Editing a minibinder against a cytoplasmic protein from Streptococcus

The surface that the binder covers is a stretch of β-strands and neighboring loops on the target, a cytoplasmic protein from Streptococcus. An 82-residue minibinder lies across it, using its first and third helices.

Target sequence: MELKDFELNPEFVGKAVYQGVERAPRQVNGKPGTYTRHVLVNEKHGIFHVITPTLNKAFEFGQEVEIDGDCSFYEDYFYGRDVSPSMNVFAVGLKLVGGK

Starting binder: NPPGDTPDEARRRREARWQLREIGKALRRLKREGMPEKADEAFRHLAIARKLNRFELELAEEAVPFLIRIVIEILKEYRASQ

Structure prediction before any mutation:
Amino acid sequence: MELKDFELNPEFVGKAVYQGVERAPRQVNGKPGTYTRHVLVNEKHGIFHVITPTLNKAFEFGQEVEIDGDCSFYEDYFYGRDVSPSMNVFAVGLKLVGGK
Amino acid sequence: NPPGDTPDEARRRREARWQLREIGKALRRLKREGMPEKADEAFRHLAIARKLNRFELELAEEAVPFLIRIVIEILKEYRASQ
């Protein structure tokens, strides 16, 4: 079991402000699929990435969001072919603070 | 990374450099989206932080959360103006 397989408390990630999207991996933990890399910022973590399966909802620059459902740390080789030095999270979903 | 960094110092410098690069991207977008004066003021701080990260790692590490707070505040002002 690797660190990326451990369930992460969503409250550790916390609320964050939405920056946009960047190039997503074509597979997560060996599972191919359609994923979105969300770029977020908060005081606790600075700028960090949350990878989700591509969602049926979109977020706008500047909106406050939070993790929706299960999440874990994600070890990311996609960004520049090196492990990203920033915090990377895989999550089932993402939602507007106070929304659904 | 500077010659003579320990593995820990190299990691910290790389992490700070990544955050400063991402801050720059956020500020460039804020400038395009209608916050040019606040973004330009923050860019002056960013330039100093990048120099600090080359030579004064601990000061650069202190500057990163300051700049993150500035980005967040400008983003909130931007959103409120929409």

On the target, Val17, Val41 and Ile47 offer nonpolar strand surface, while the loops supply Phe61, Pro85 and the acidic Glu22 and Glu43. All edits are to the binder, and each mutant is built from and compared with the best design so far. Every structure and effect described here comes from computation, not measurement.

Mutant 1. By the model's reckoning, the p.Glu15Arg variant binds about as well as the starting design. In the first helix, Glu15 only grazes the target's Pro85, whereas arginine rests against it. Elsewhere, binder Gln19 loses its packing with target Ile47, and binder Arg79 its salt bridge to target Glu60. Gains and losses may cancel, and the edit is not kept.

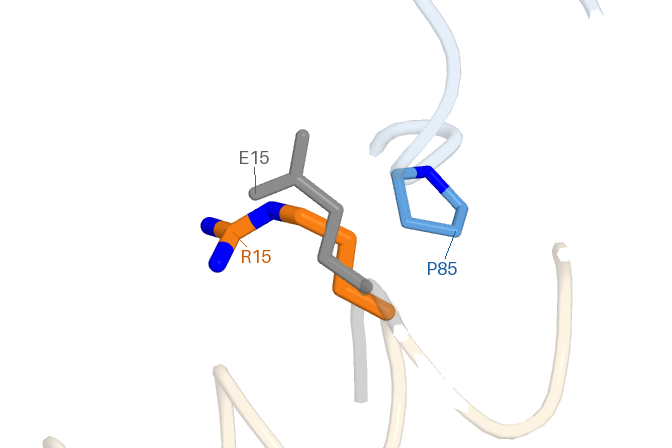
The p.Glu15Arg edit beside target Pro85, with the old side chain gray, the new one orange and target residues blue. The close-ups each come from a single predicted structure, whose polar contacts are dashed; the text goes by what most predictions agree on, which may be fewer bonds.

Mutant 2. After p.Arg21Lys, the predicted affinity for the target is about the same. Neither side chain at this first-helix position makes a lasting contact with the target, and the positive charge is preserved, so there is probably little to gain or lose. Arg21 stays.

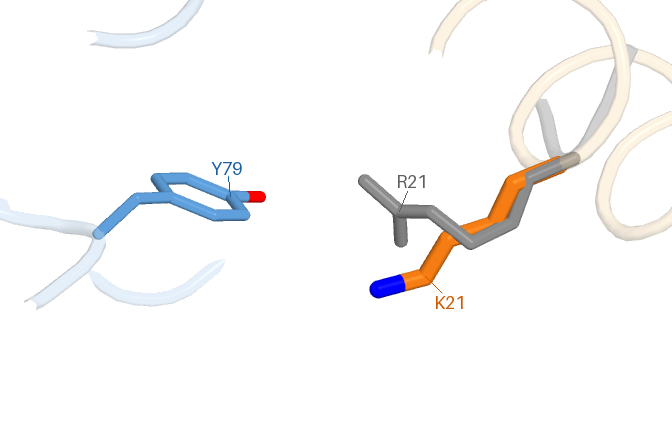
The p.Arg21Lys edit, shown with target Tyr79.

Mutant 3. It seems from the model that p.Arg29Ile is unfavorable to binding. Arg29, in the first helix, leans on the target's Phe61 and hydrogen-bonds to the backbone of the target's Gln19. Isoleucine keeps the ring contact but cannot form that bond, and binder Glu33 also leaves Phe61. A long, flexible side chain with a polar tip may suit this spot better, and Arg29 is retained.

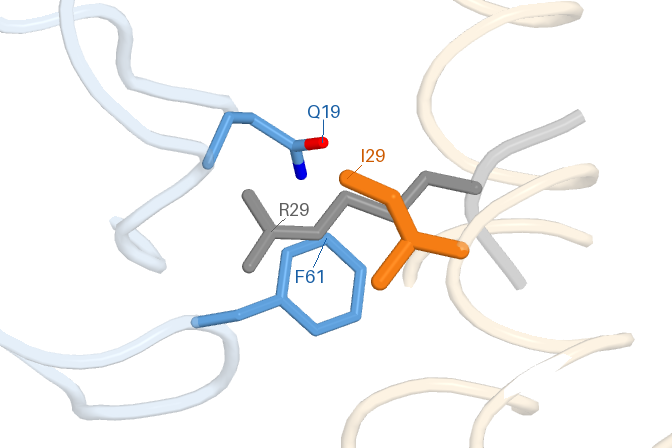
The p.Arg29Ile edit with target Gln19 and Phe61.

Mutant 4. There is reason to expect that p.Arg29Ile + p.Arg79Lys makes binding much weaker. In the starting design, third-helix Arg79 pairs with the target's Glu60 and lies against its Gly62. The mutant cannot be placed reliably, so its contacts are unknown. It fares worse than p.Arg29Ile alone, suggesting that lysine, shorter and with fewer hydrogen-bond donors, replaces Arg79 poorly in this setting. Both edits are dropped.

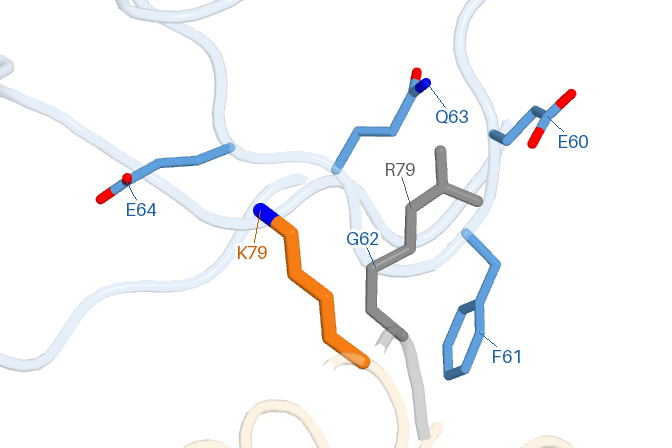
The p.Arg79Lys edit beside the target stretch from Glu60 to Glu64.

Mutant 5. So here's the deal with p.Glu56Asn + p.Phe66Asp: the variant is predicted to bind better. Position 56 sits in a binder loop and position 66 in the third helix, and neither touches the target consistently, before or after. Contacts do not explain the gain, and neither edit can be credited alone. This becomes the best design so far.

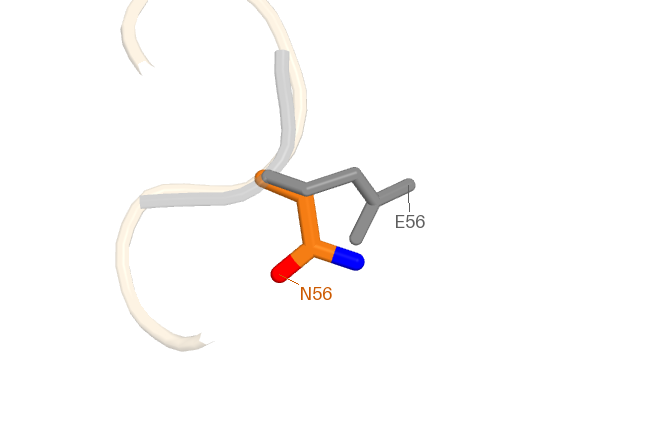
The p.Glu56Asn edit, with no target residue near enough to draw.

Mutant 6. The modeled complex suggests that p.Gln19His greatly loosens binding. From the first helix, the binder's Gln19 lies against target Gly46 and Ile47 and hydrogen-bonds to the Ile47 backbone. Histidine sits by target Pro85 and Ser86 instead, and binder Trp18 loses target Ile47 and His49. The ring probably cannot reproduce the reach and geometry of glutamine's amide, so Gln19 stays.

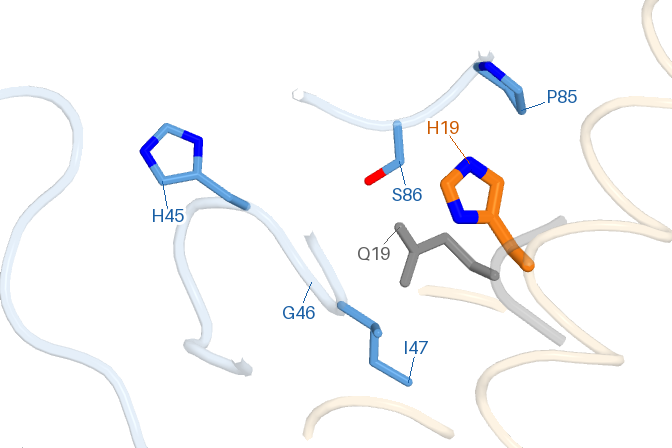
The p.Gln19His edit with target Gly46, Ile47, Pro85 and Ser86.

Mutant 7. By the model's reckoning, p.Leu75Tyr + p.Tyr78Trp gives a weaker binder than the best design so far. In the third helix, Tyr75 keeps leucine's contacts with target Val17 and Phe61 and adds Gly62. Trp78, however, only brushes Phe61, where tyrosine sat firmly, and binder Arg79 loses Gly62. The larger rings may crowd this corner, though either could be responsible. Neither is kept.

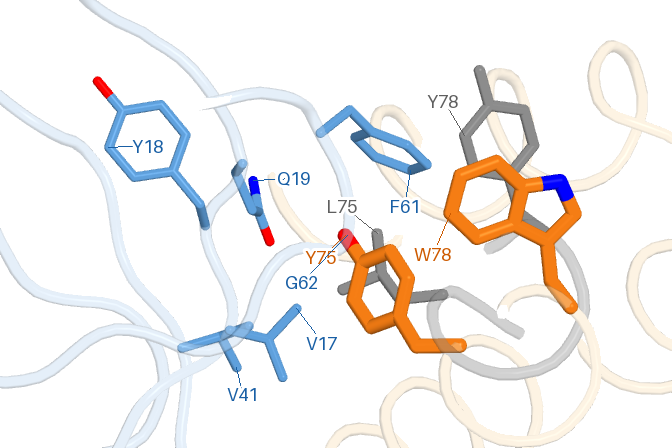
The p.Leu75Tyr + p.Tyr78Trp edits near target Val17, Phe61 and Gly62.

Mutant 8. After p.Glu22Asp + p.Tyr78Phe, the computed affinity is lower. The binder's Glu22, in the first helix, touches target Ile47 but lies close to the target's own Glu22, and aspartate preserves that pairing of like charges. Phe78 still meets target Phe61. Binder Trp18 trades target Ile47 and His49 for Tyr79, and binder Gln19 loses its Ile47 packing. This rearrangement may explain the decline, but it cannot be assigned to one edit. Both are discarded.

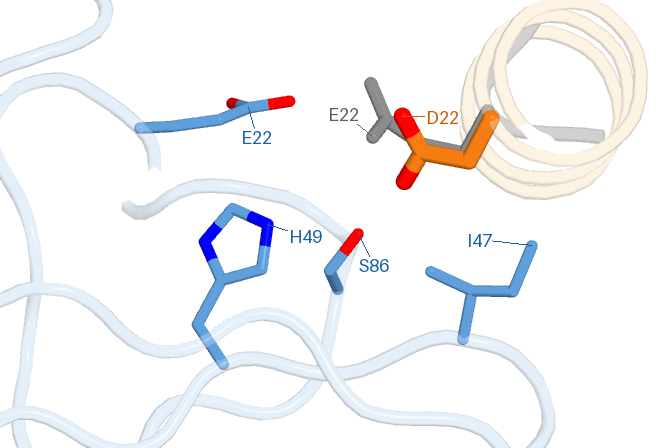
The p.Glu22Asp edit with target Glu22, Ile47 and His49.

Mutant 9. It seems that p.Glu15Lys + p.Glu22Met is favorable to modeled binding. Lys15 rests on target Pro85, as glutamate does in the best design so far. Met22 keeps the Ile47 contact without placing a negative charge near the target's Glu22, while binder Glu33 slips off target Phe61. Relief of repulsion is a plausible reason, although neither edit is tested alone. Both are carried forward.

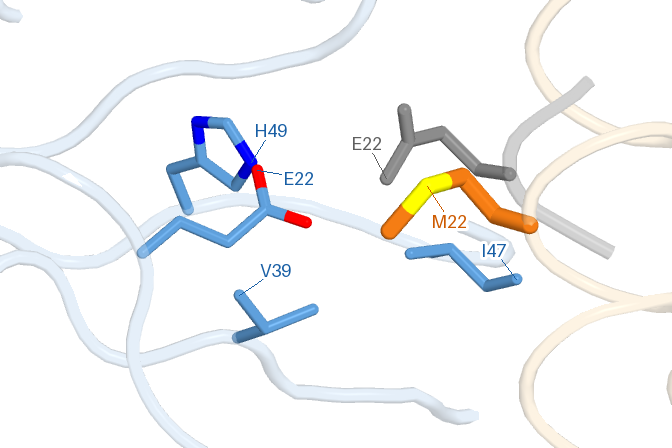
The p.Glu22Met edit with target Glu22, Val39, Ile47 and His49.

Mutant 10. There is reason to expect that p.Ala26Arg + p.Leu75Ala makes binding much weaker. In the first helix, Ala26 hardly reaches the target's Gln19 and Phe61, while arginine lies against that Gln19 and forms a salt bridge with the target's Glu22. Ala75 keeps target Phe61 but loses Val17. The lost nonpolar packing may outweigh the new bridge, or the bulky arginine may itself do harm. Neither edit is kept.

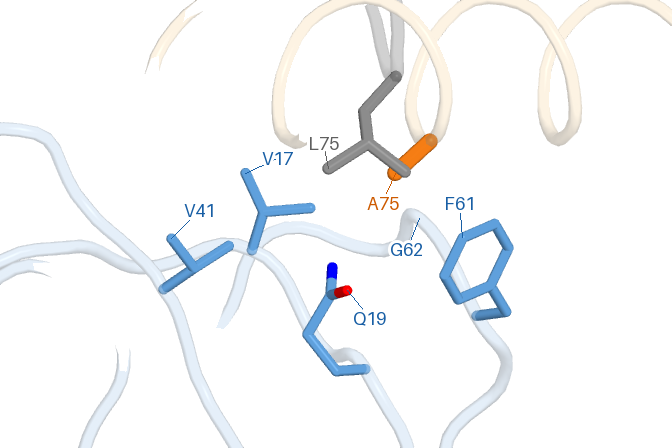
The p.Leu75Ala edit with target Val17, Val41 and Phe61.

Mutant 11. For the p.Leu75Gln variant, the deal is this: it is predicted to bind far worse. Glutamine still touches target Val17 and Phe61 and even hydrogen-bonds to the target's Gln19, while binder Ile72 shifts from target Glu43 toward Val17. Shielding a polar amide from water is costly, and the new bond apparently does not repay that cost between nonpolar neighbors. Leu75 stays.

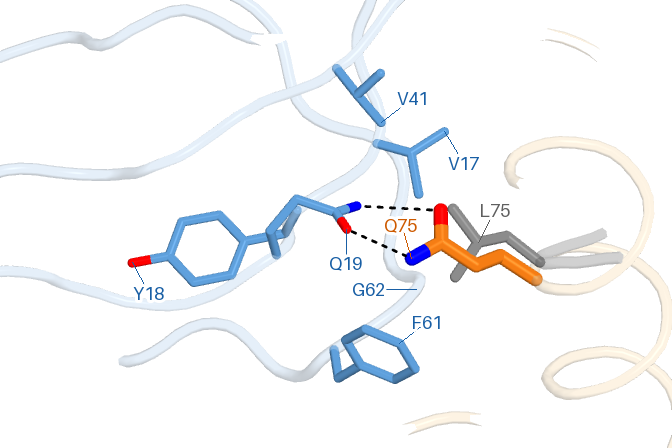
The p.Leu75Gln edit with target Val17, Gln19 and Phe61.

Mutant 12. The modeled complex suggests that p.Ile72Leu tightens binding. This third-helix position already contacts target Val41, Asn42 and Glu43, and leucine extends its reach to Val17. The two side chains are equal in size, but leucine branches farther from the backbone, which probably fits the nonpolar patch better. The edit joins the best design so far.

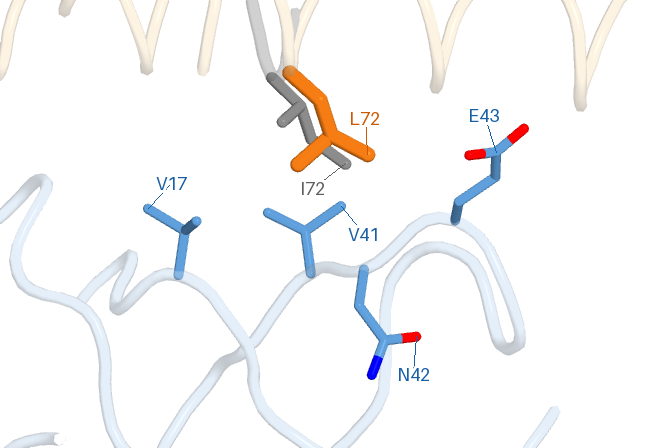
The p.Ile72Leu edit with target Val17, Val41, Asn42 and Glu43.

Mutant 13. By the model's reckoning, the p.Gln19Lys variant is a much weaker binder. The binder's Gln19 now hydrogen-bonds to target Ser86 as well as the Ile47 backbone. Lysine makes neither bond and merely skims target Ile47 and Pro85, and binder Trp18 loses target Ser84. New salt bridges, from binder Arg14 to target Asp82 and binder Arg79 to target Glu64, do not compensate. As with histidine, the missing amide is the likely cause, and glutamine remains.

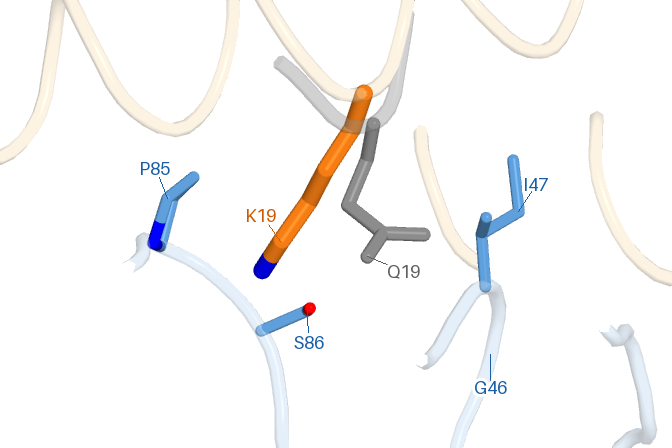
The p.Gln19Lys edit with target Ile47, Pro85 and Ser86.

Mutant 14. After p.Arg69Phe, the predicted affinity is far lower. Arg69, in the third helix, runs alongside the target's Glu43 and forms a salt bridge with it. Phenylalanine offers that carboxylate no charged partner and makes only glancing contact, which likely accounts for the loss. Binder Glu33 regains target Phe61, but this is not enough, and Arg69 is retained.

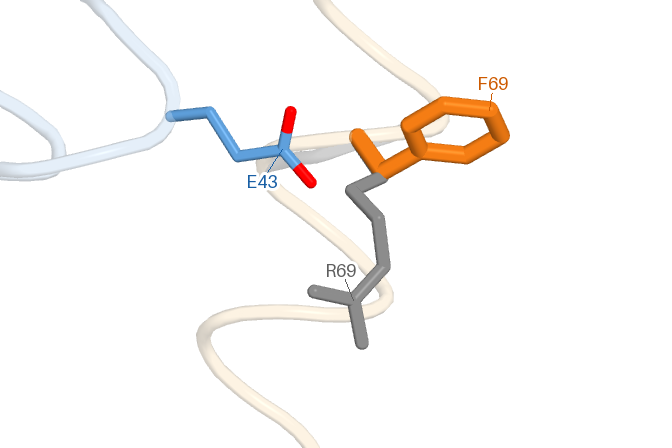
The p.Arg69Phe edit beside target Glu43.

Mutant 15. It seems from the model that p.Arg29Trp is highly unfavorable to binding. By now, Arg29's steady contact is with target Phe61, without the earlier hydrogen bond. Tryptophan might be expected to stack on that ring, but no dependable binding arrangement emerges. Taken with isoleucine, this suggests a need for arginine's flexibility or charge, though contacts cannot say which. Arg29 stays.

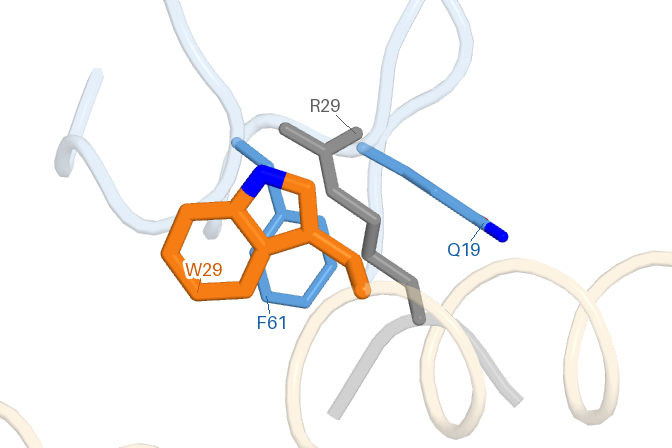
The p.Arg29Trp edit with target Gln19 and Phe61.

Mutant 16. There is reason to expect that p.Leu72Lys makes binding much weaker. Leu72 covers target Val17, Val41, Asn42 and Glu43, whereas the lysine mutant has no trustworthy placement on the target. Although Glu43 is a potential partner, burying a charge against the valines is probably too costly. Leucine is kept.

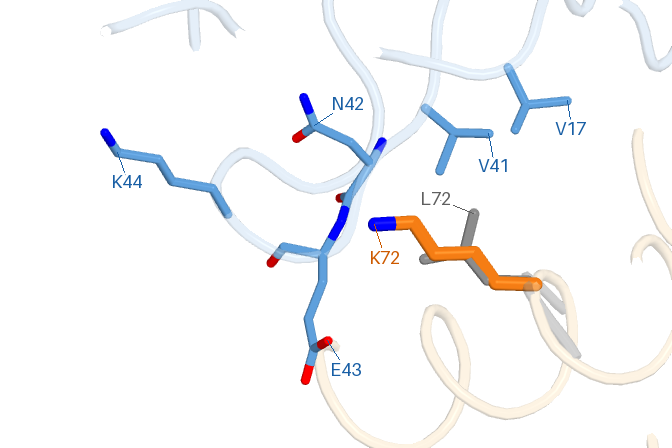
The p.Leu72Lys edit, laid onto the earlier design's pose, with target Val17, Val41, Asn42 and Glu43.

Mutant 17. Here's the deal with the p.Arg14Tyr variant: it is predicted to bind better. Arg14, in the first helix, makes only slight contact with target Pro85, whereas tyrosine settles against it. Aromatic faces often pair well with proline rings, which plausibly explains the gain. This becomes the best design so far.

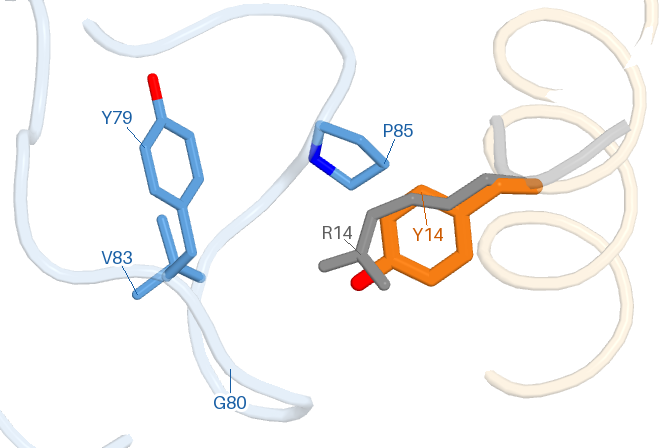
The p.Arg14Tyr edit with target Tyr79, Val83 and Pro85.

Mutant 18. The modeled complex suggests that p.Trp18Tyr + p.Ile68Arg loosens binding. First-helix Trp18 spans target Ile47, His49, Ser84 and Pro85 and hydrogen-bonds to the target's Arg81 backbone. Tyrosine keeps Ile47 and Pro85, adds Ser86 and bonds to His49, but gives up Ser84 and Arg81. Third-helix Arg68 bonds to the target's Glu43 backbone but abandons isoleucine's contacts with Val41 and Ile47. Binder Gln19 also loses its bond to Ser86. Reduced nonpolar coverage from either edit could be responsible, and neither is kept.

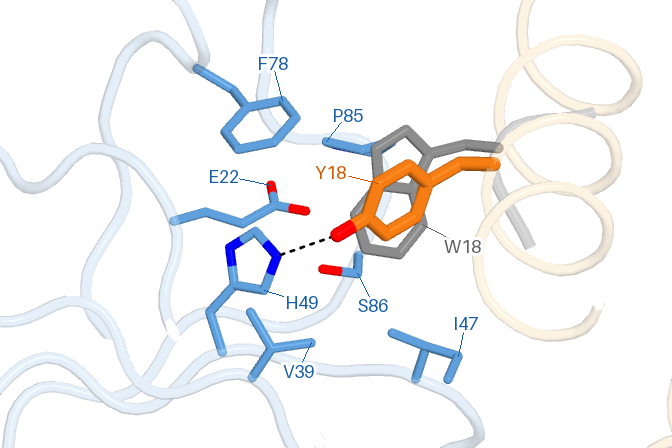
The p.Trp18Tyr edit with target Ile47, His49, Pro85 and Ser86.

The best design overall is mutant 17, which carries p.Arg14Tyr + p.Glu15Lys + p.Glu22Met + p.Glu56Asn + p.Phe66Asp + p.Ile72Leu. It is predicted to bind far better than the starting design, and its interface is modeled with confidence.

Final binder: NPPGDTPDEARRRYKARWQLRMIGKALRRLKREGMPEKADEAFRHLAIARKLNRFNLELAEEAVPDLIRIVLEILKEYRASQ

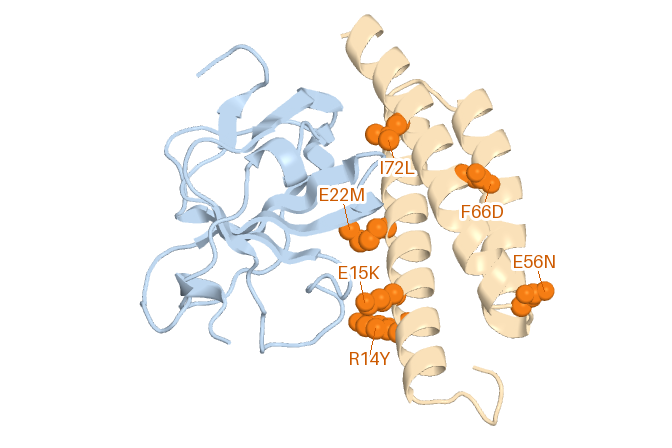
The whole final complex, with the target pale blue, the binder pale orange and side chains that differ from the start as orange spheres.

What does this target want from a binder? On the first helix, the predictions favor tyrosine at 14 against target Pro85, glutamine at 19 to bond with the target's Ile47 backbone and Ser86, and arginine at 29 beside target Phe61. On the third, they favor leucines at 72 and 75 over target Val17, Val41 and Phe61, and arginine at 69 opposite target Glu43.

Other preferences are less certain because they rest on paired edits. These are the binder's broad Trp18 and nonpolar Ile68 around target Ile47, uncharged Met22 near the target's Glu22, and Tyr78 and Arg79 by target Phe61 and Gly62. Binder Lys15, Asn56 and Asp66 likewise arrive in favorable pairs, with no individual role established.

The predictions argue against polar or charged side chains at binder positions 72 and 75, against histidine or lysine at 19, and against hydrophobic replacements for Arg29 or Arg69. They also caution against trading snug nonpolar contact for an extra hydrogen bond or salt bridge, since several mutants gain such a bond and are still computed to bind less well.